A cysteine at the very end of the target's chain marks this site, offering a binder both nonpolar surface and backbone atoms for hydrogen bonding. The target is a protein from fabid plants with a bifunctional inhibitor/plant lipid transfer protein/seed storage helical domain, and the binder is an antibody Fv. All structures and binding outcomes here come from computation, with no experiments behind them.

Target sequence: MGVTCNALQLIACANAITSSNPPSAICCSKLKEQKPCLCQYLKDPNLKKLVSSPNAIKVADTCGSPFPIC

Starting antibody: VH: QVQLQQSGAELARPGASVKLSCKASGYNFTSNWMQWLKQRPGQGLEWIGAIYPRNGETKFTQKFKDKATLTADKSSTTAYMQLSSLASEDSAVYYCARFGFLPGERDYWGQGTTLTVSS VL: QAVVTQESALTTSPGETVTLTCRSSTGAISDSGVANWVQEKPDHLFTGLIGGTSNRLPGVPARFSGSLIGDKAALIITGAQTEDEAIYFCALVVNDVVVFGGGTKLTVL

The predicted pose of the binder on its target:
Amino acid sequence: MGVTCNALQLIACANAITSSNPPSAICCSKLKEQKPCLCQYLKDPNLKKLVSSPNAIKVADTCGSPFPIC
Amino acid sequence: QVQLQQSGAELARPGASVKLSCKASGYNFTSNWMQWLKQRPGQGLEWIGAIYPRNGETKFTQKFKDKATLTADKSSTTAYMQLSSLASEDSAVYYCARFGFLPGERDYWGQGTTLTVSS
Amino acid sequence: QAVVTQESALTTSPGETVTLTCRSSTGAISDSGVANWVQEKPDHLFTGLIGGTSNRLPGVPARFSGSLIGDKAALIITGAQTEDEAIYFCALVVNDVVVFGGGTKLTVL
């Protein structure tokens, strides 16, 4: 395990999620690191829009880190 | 409209292999996990595993890791499950499904494929 | 490997509130675990009801709700109706592995 769940680490992905731009290398690295936490973020109403958007799923796919099974 | 159309009933002998199919339409096949389930007569559901069609990544319940092989053909939007070394306990109805765990997403289920393994 | 336990059968009456529970053998269902609920009606008609422990899926009647109660996940049917007679499965999702419970047969008389 070893990952600390911190949704602020996904700030690097904000541009790709909000504007449909391709995700940066830093975004993909942070998304891969935070992948085990994504289902937990869906339970938080403040994080739900960020994690559940179609662009967030697309970003995960483009980064080679598919959205987890929740 | 989303549809998951499964292949028809199969009859097989012990020791053989069978390949079941699930044709998907009406949604983005490549960016959604396709899940597979087993239901024996009079029993509950067992989750077999899932495949992510874009990259072919798979997940399995340990029980099925050496029994089932999952593949996907992006061009035909069809997922496949091959079951090997068939035995009587493999007789069941098998489902493909796309579960909607995210807000606003609904689940979709195939109609099921009946497999009968008889000696 | 987790074992998911549900009541084997429950009986209720139209208009009553009934609670179905789902328990994991490995301990309390935590925030990191996800419990989903699926309804099976005759002729293998499967319908997802609850995702993410408490999120009602599209088209599911408002009488269905999900929550955590103590160490368990719960499906609550507030004002059960005769068409709610079905088998209800709990599915626990942890780290991309899904484990189904044995199902609860709900009879509405």

Heavy and light chain residues carry the prefixes H: and L:, target residues carry none, and numbering is sequential along each chain.

At the start, H:Trp33, L:Val93 and L:Asp96 gather around the target's tail, Pro66 to Cys70. H:Ser31, H:Tyr52 and H:Arg54 meet Asp61 on a helix, CDR-H3 reaches Leu42 and Phe67, and the CDR-L1 backbone hydrogen-bonds to Lys43. Each round mutates the incumbent, the best design so far.

What happens when L:Asn36, in CDR-L1, is changed to Val?

Result: The predicted effect is neutral, and the starting design remains the incumbent. Valine cannot make the asparagine's hydrogen bond to the Cys70 backbone and only grazes that residue. Either the bond matters little or new packing, such as H:Gln35 on Ile69, makes up for it.

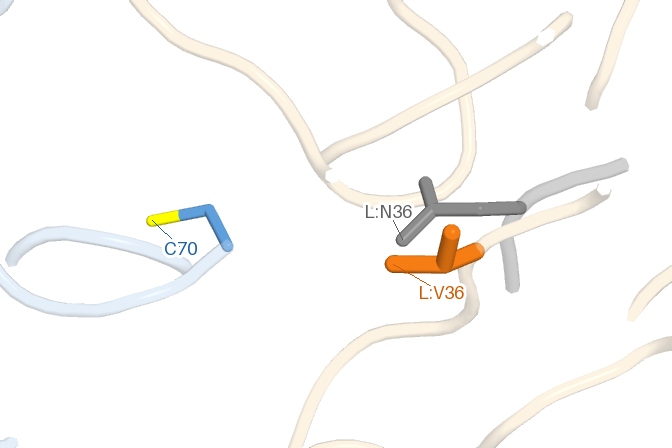
L:Asn36 to Val beside Cys70, with the old side chain gray, the new one orange and the target blue. Only one of the repeated predictions is pictured each time, with dashes for its possible hydrogen bonds; the description keeps to bonds found in a majority of the models.

How does the antibody fare with H:Glu57 to Asp and L:Asp96 to Trp?

Result: The pair is expected to hurt badly and is dropped. H:Glu57 only brushes Pro66, whereas L:Asp96 packs on Pro68 and Ile69 and hydrogen-bonds to the Ile69 backbone. The variant cannot be placed reliably. A bulky indole at this close polar contact is the likelier cause, though neither mutation is tested alone.

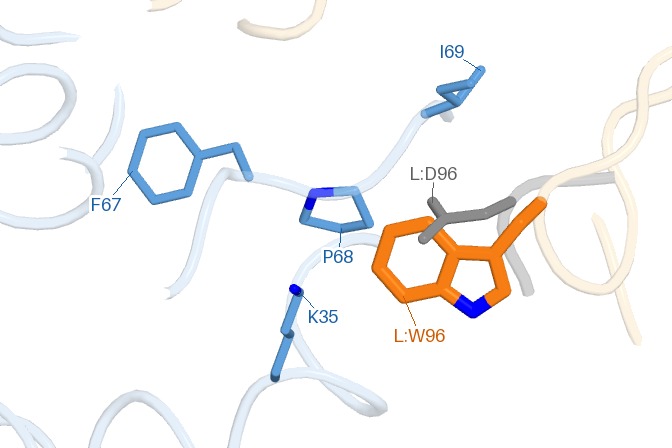
L:Asp96 to Trp, with Lys35, Phe67, Pro68 and Ile69.

What does H:Leu102 to Phe do in CDR-H3?

Result: It is predicted to improve binding and joins the incumbent. Leucine rests on Leu42 and Phe67. Phenylalanine keeps both and also reaches Val51, Ser52 and Ile57, so the larger ring probably covers this mostly hydrophobic patch more fully.

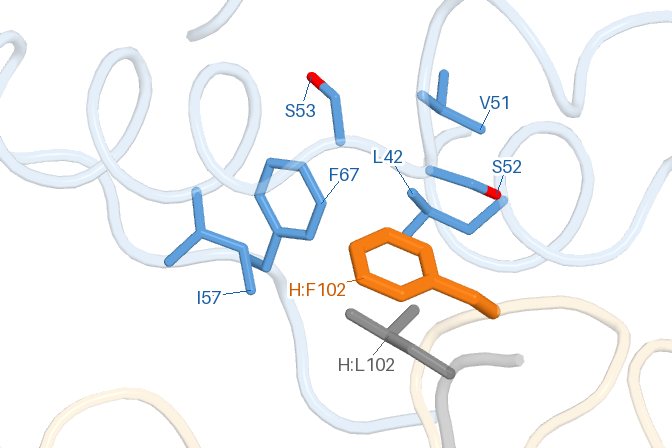
H:Leu102 to Phe among Leu42, Val51, Ser52, Ile57 and Phe67.

And its neighbor, H:Phe101 to Tyr?

Result: Predicted binding is essentially unchanged, so the incumbent stands. Either ring lies against Ile57 and Phe67, and the added hydroxyl finds no steady partner.

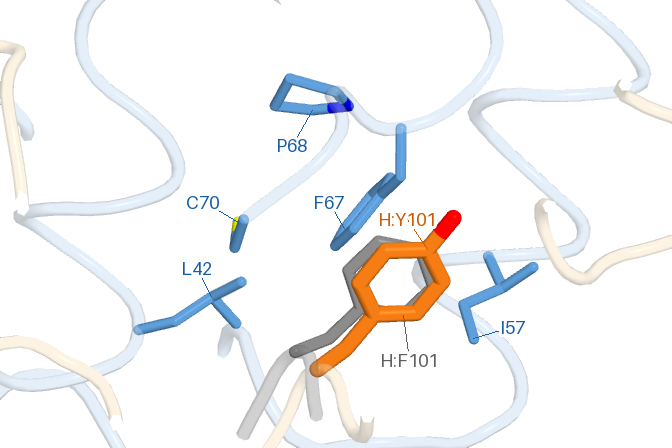
H:Phe101 to Tyr, with Leu42, Ile57, Phe67 and Cys70.

What follows from L:Asn36 to Phe together with L:Asn95 to Phe?

Result: A large predicted loss, and neither is kept. L:Asn36 bonds to the Cys70 backbone, while L:Asn95 lies at the fringe near Pro36. No dependable pose emerges. Since valine is tolerated at L:36, crowding by one or both rings seems likelier than the missing hydrogen bond.

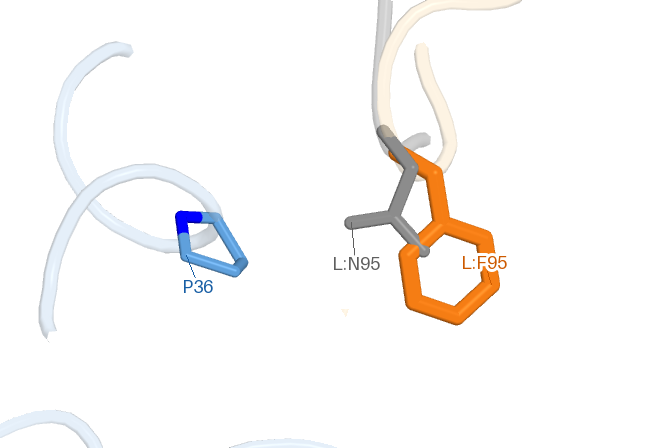
L:Asn95 to Phe near Pro36, overlaid on the incumbent's pose.

What is the effect of H:Gln35 to Tyr in CDR-H1?

Result: This is predicted to destabilize the complex severely and is discarded. Glutamine hardly contacts Ile69, and with tyrosine the arrangement of the complex becomes uncertain. This position usually lies near the junction of the two antibody domains, where a ring may disturb the floor of the binding site.

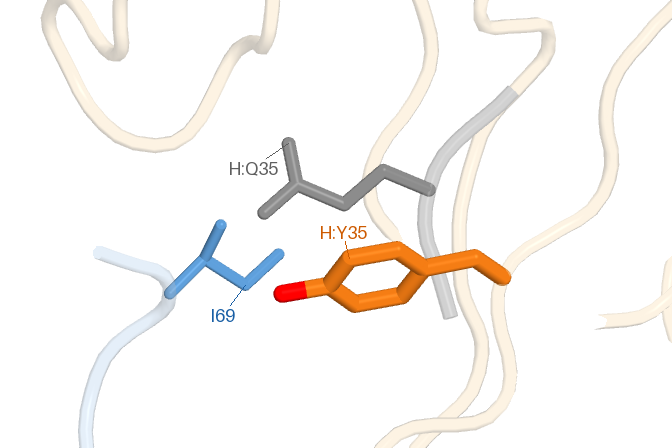
H:Gln35 to Tyr next to Ile69.

What if H:Phe101 to Tyr is paired with H:Glu105 to Pro?

Result: The predicted effect is positive, and both enter the incumbent. The ring at H:101 leaves Ile57 and Phe67 for Leu42 and hydrogen-bonds to Ser52, while its backbone bonds to that of Cys70. H:Pro103 now covers Ser52, Ile57 and Phe67. Neither residue at H:105 holds a target contact, but tyrosine alone was neutral, so proline may be reshaping the loop, perhaps in concert with it.

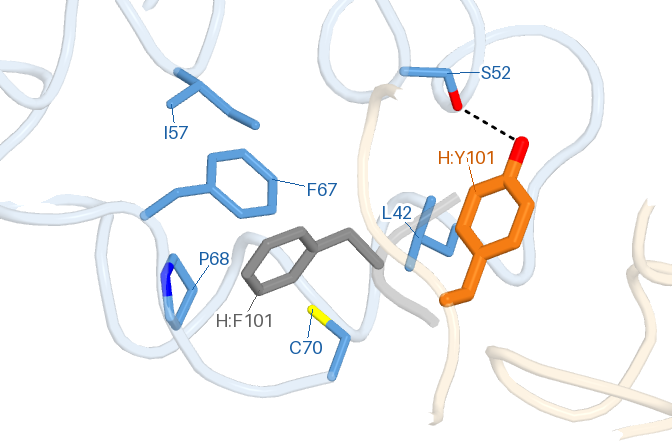
H:Phe101 to Tyr, with Leu42, Ser52, Ile57, Phe67 and Cys70.

How do H:Phe99 to Asn and L:Ser30 to Ala perform?

Result: Together they are expected to hurt, and the incumbent stays. H:Asn99 touches Ile69, where phenylalanine had no steady contact, and the L:Ala30 backbone bonds to Lys43. However, the pose shifts, and H:Tyr101 loses Leu42 and its bond to Cys70. The phenylalanine may support CDR-H3 from within.

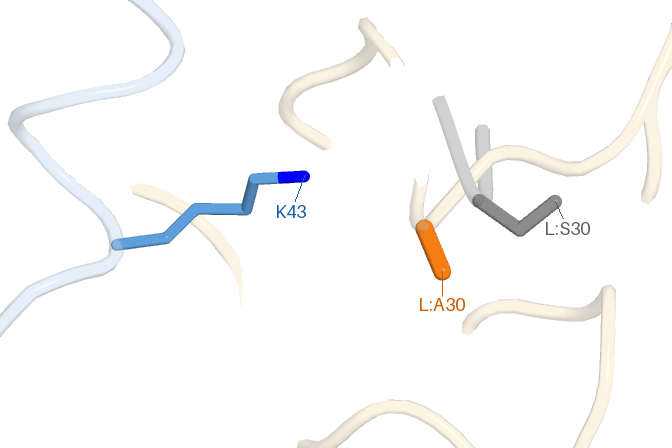
L:Ser30 to Ala beside Lys43.

What about L:Ile29 to Val with L:Gly33 to Ala?

Result: The pair is predicted to impair binding and is set aside. L:29 loses its faint touch on Lys43, the backbone bond from L:33 switches from Lys43 to Gln40, and L:Val34 stops packing on Lys43. The loop may need glycine's flexibility or isoleucine's bulk to wrap this lysine.

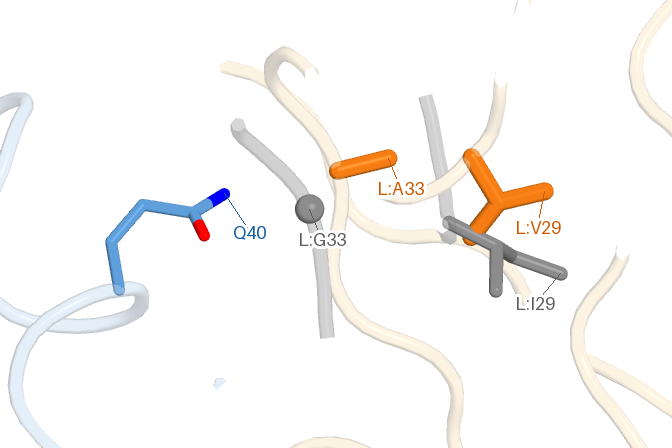
L:Gly33 to Ala and L:Ile29 to Val, with Gln40.

What comes of combining H:Phe102 to Arg, L:Ser30 to Ala and L:Ser32 to Asn?

Result: A predicted gain, and all three are carried forward. The phenylalanine by now rests on Ile69, and arginine packs instead on Ile57, plausibly through its long aliphatic stem. L:30 and L:32 still only skim Lys43 and Gln40. H:Trp33 gains Pro66 and H:Pro103 gains Ser53, although H:Tyr101 loses its bond to Cys70. These contacts do not single out a responsible mutation.

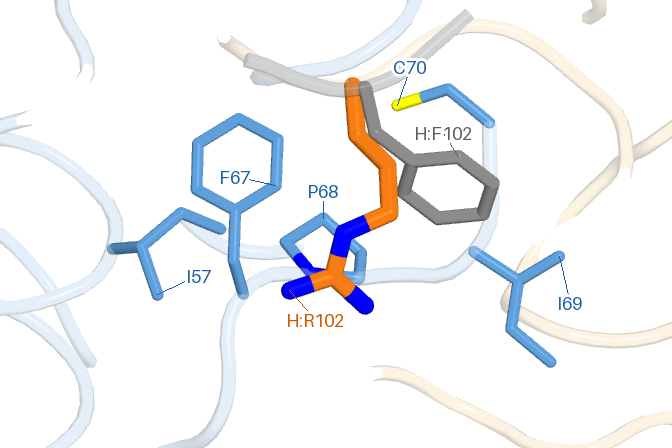
H:Phe102 to Arg, with Ile57, Phe67, Ile69 and Cys70.

Where do H:Tyr52 to Met and L:Asp31 to Tyr lead?

Result: Their predicted effect is strongly negative, and both are rejected. Methionine keeps Pro66 but gives up tyrosine's packing and hydrogen bond with Asp61. L:Tyr31 lacks the aspartate's backbone bond to Lys43 and only grazes Gln40 and Lys43. Either lost anchor could account for the result.

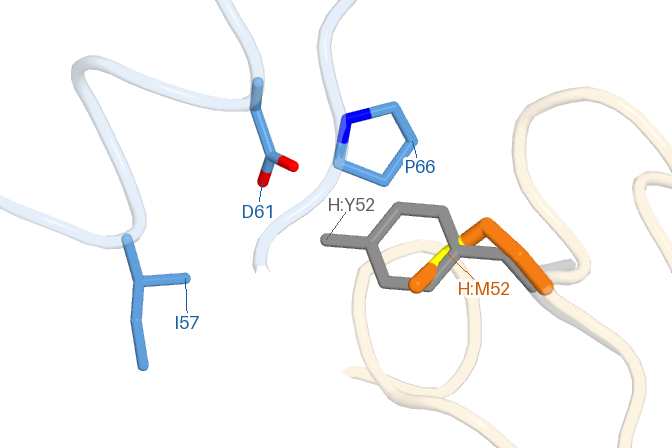
H:Tyr52 to Met, with Ile57, Asp61 and Pro66.

How does the complex respond to H:Glu57 to Tyr plus H:Tyr101 to Phe?

Result: A steep predicted loss leaves the incumbent in place. H:Glu57 sits loosely by Lys35 and Pro66, and H:Tyr101 packs on Leu42. The variant has no trustworthy pose. Removing an acid near a lysine may be costly, or the hydroxyl may matter in the loop's present form.

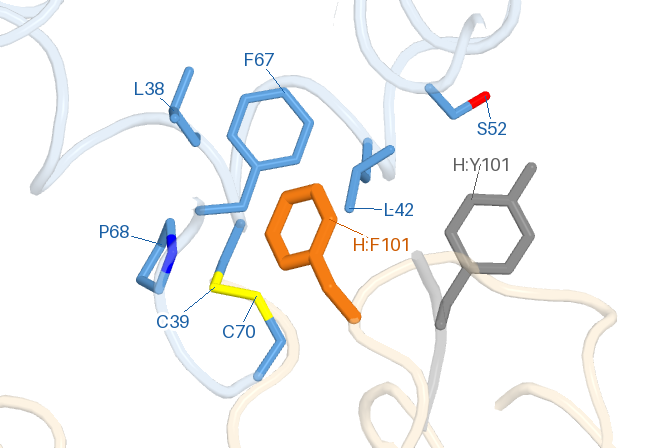
H:Tyr101 to Phe, with Leu38, Leu42, Ser52, Phe67 and Cys70.

What do H:Trp33 to Glu and H:Arg102 to Trp bring?

Result: They are expected to hurt greatly and are not adopted. H:Trp33 packs on Pro66 and Ile69 and hydrogen-bonds to the Phe67 backbone, while H:Arg102 leans on Ile57. The new pose is unresolved. Glutamate is the stronger suspect, since it puts charge against a nonpolar stretch and cannot donate the indole's hydrogen bond.

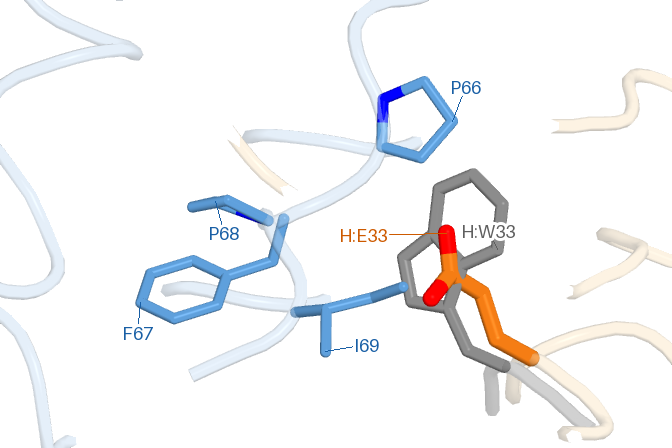
H:Trp33 to Glu by Pro66, Phe67 and Ile69, overlaid on the incumbent's pose.

What happens in CDR-H2 with H:Ala50 to Ser and H:Arg54 to Asp?

Result: The pair is predicted to destabilize the complex sharply, so the incumbent holds. H:50 barely reaches Ile69 either way. Arginine lies against Asp61, but aspartate makes no lasting contact, the pose moves, and H:Ser31 loses its bond to Asp61. Repulsion between the acids is a plausible cause.

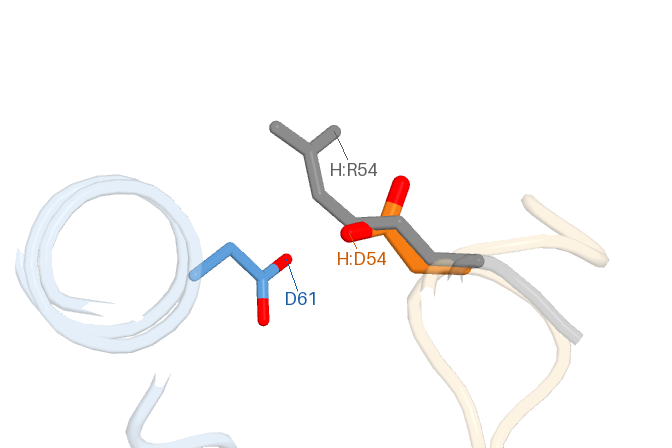
H:Arg54 to Asp, with Asp61.

What does H:Tyr101 to Gly do by itself?

Result: It is predicted to impair binding and is not retained. The Leu42 contact vanishes with the ring, and the pose shifts. H:Pro103 moves onto Leu42, abandoning Ser52, Ser53 and Ile57. New bonds from H:Gly100 to Cys70 and H:Arg54 to Asp61 apparently cannot replace that packing.

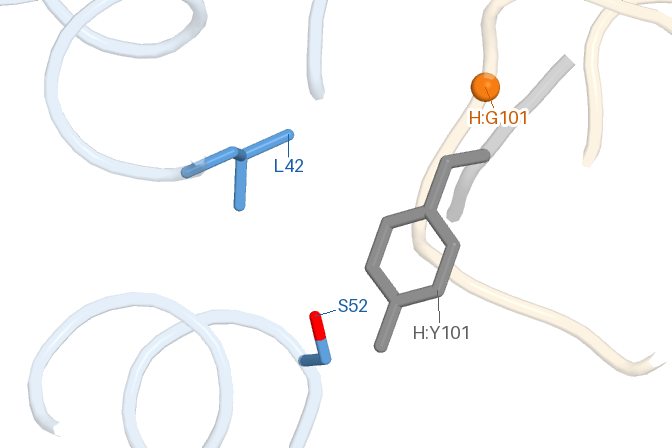
H:Tyr101 to Gly, with Leu42 and Ser52.

How about H:Tyr52 to Ala alongside L:Asn32 to Asp?

Result: The predicted loss is large, and both are dropped. Alanine, like methionine, keeps Pro66 and loses Asp61, while L:32 loses its slight touch on Gln40. Salt bridges from H:Arg54 to Asp61 and H:Glu57 to Lys35 do not rescue the design. The similar outcomes point to the tyrosine, though it is never replaced alone.

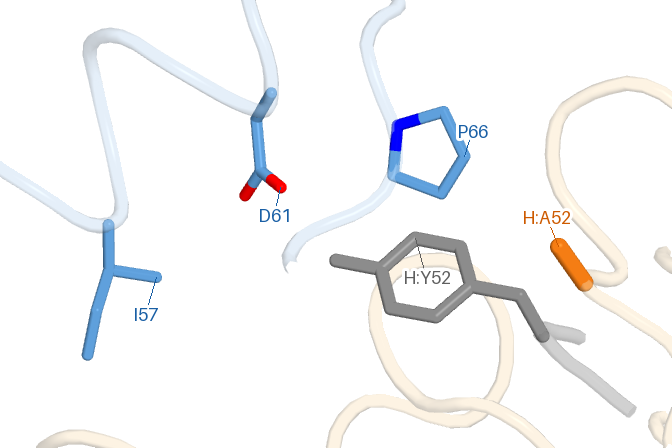
H:Tyr52 to Ala, with Ile57, Asp61 and Pro66.

What is the outcome of H:Gln35 to Trp with H:Gly100 to Ile?

Result: The predicted effect is heavily negative, leaving the incumbent unchanged. Tryptophan packs more closely on Ile69 than glutamine does, but H:100 loses its light contact with Cys70, H:Trp33 loses Pro66, and H:Pro103 leaves Ser53 and Ile57. Bulk at either position may push neighbors out of place.

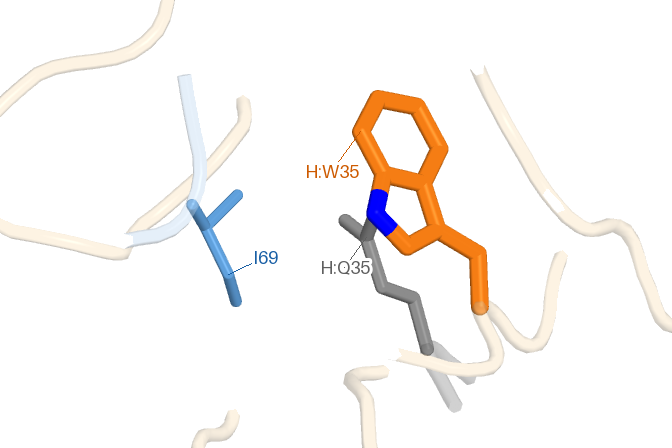
H:Gln35 to Trp next to Ile69.

The best design overall is the incumbent from round 10. It carries H:Phe101 to Tyr, H:Leu102 to Arg, H:Glu105 to Pro, L:Ser30 to Ala and L:Ser32 to Asn. It is predicted to bind far better than the start, with moderate confidence in the modelled interface.

Final sequence: VH: QVQLQQSGAELARPGASVKLSCKASGYNFTSNWMQWLKQRPGQGLEWIGAIYPRNGETKFTQKFKDKATLTADKSSTTAYMQLSSLASEDSAVYYCARFGYRPGPRDYWGQGTTLTVSS VL: QAVVTQESALTTSPGETVTLTCRSSTGAIADNGVANWVQEKPDHLFTGLIGGTSNRLPGVPARFSGSLIGDKAALIITGAQTEDEAIYFCALVVNDVVVFGGGTKLTVL

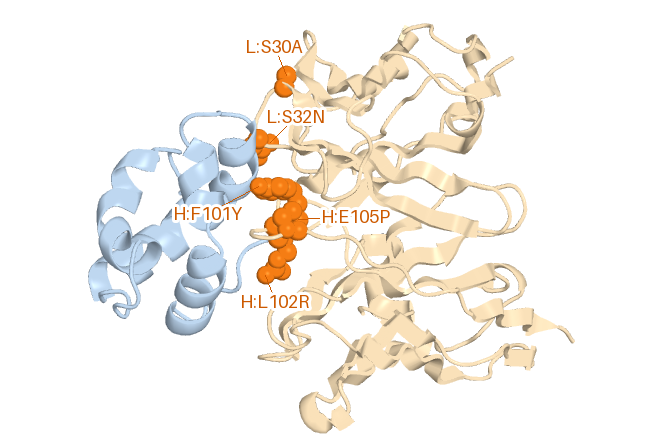
The final complex, with the target pale blue, the antibody pale orange and side chains that differ from the start as orange spheres.

For this target, the predictions favor a grip on the tail that combines packing with backbone hydrogen bonds: tryptophan at H:33, valine at L:93 and aspartate at L:96, which also pairs with Lys35. At Asp61 they favor hydroxyl donors at H:31 and H:52, the latter aromatic, with arginine at H:54. Around Leu42, Ile57 and Phe67, they favor a ring at H:101, a long side chain at H:102 and proline at H:103, with another proline at H:105 probably shaping the loop. Lys43 is best met by the CDR-L1 backbone, with L:Ile29, L:Asp31 and L:Gly33 retained.

The predictions most directly disfavor a large ring at H:35 and removal of the ring at H:101. Less certainly, because the mutations come in pairs, they argue against acids at H:33 or H:54, bulky aromatics at L:36, L:95 or L:96, and replacing H:Tyr52.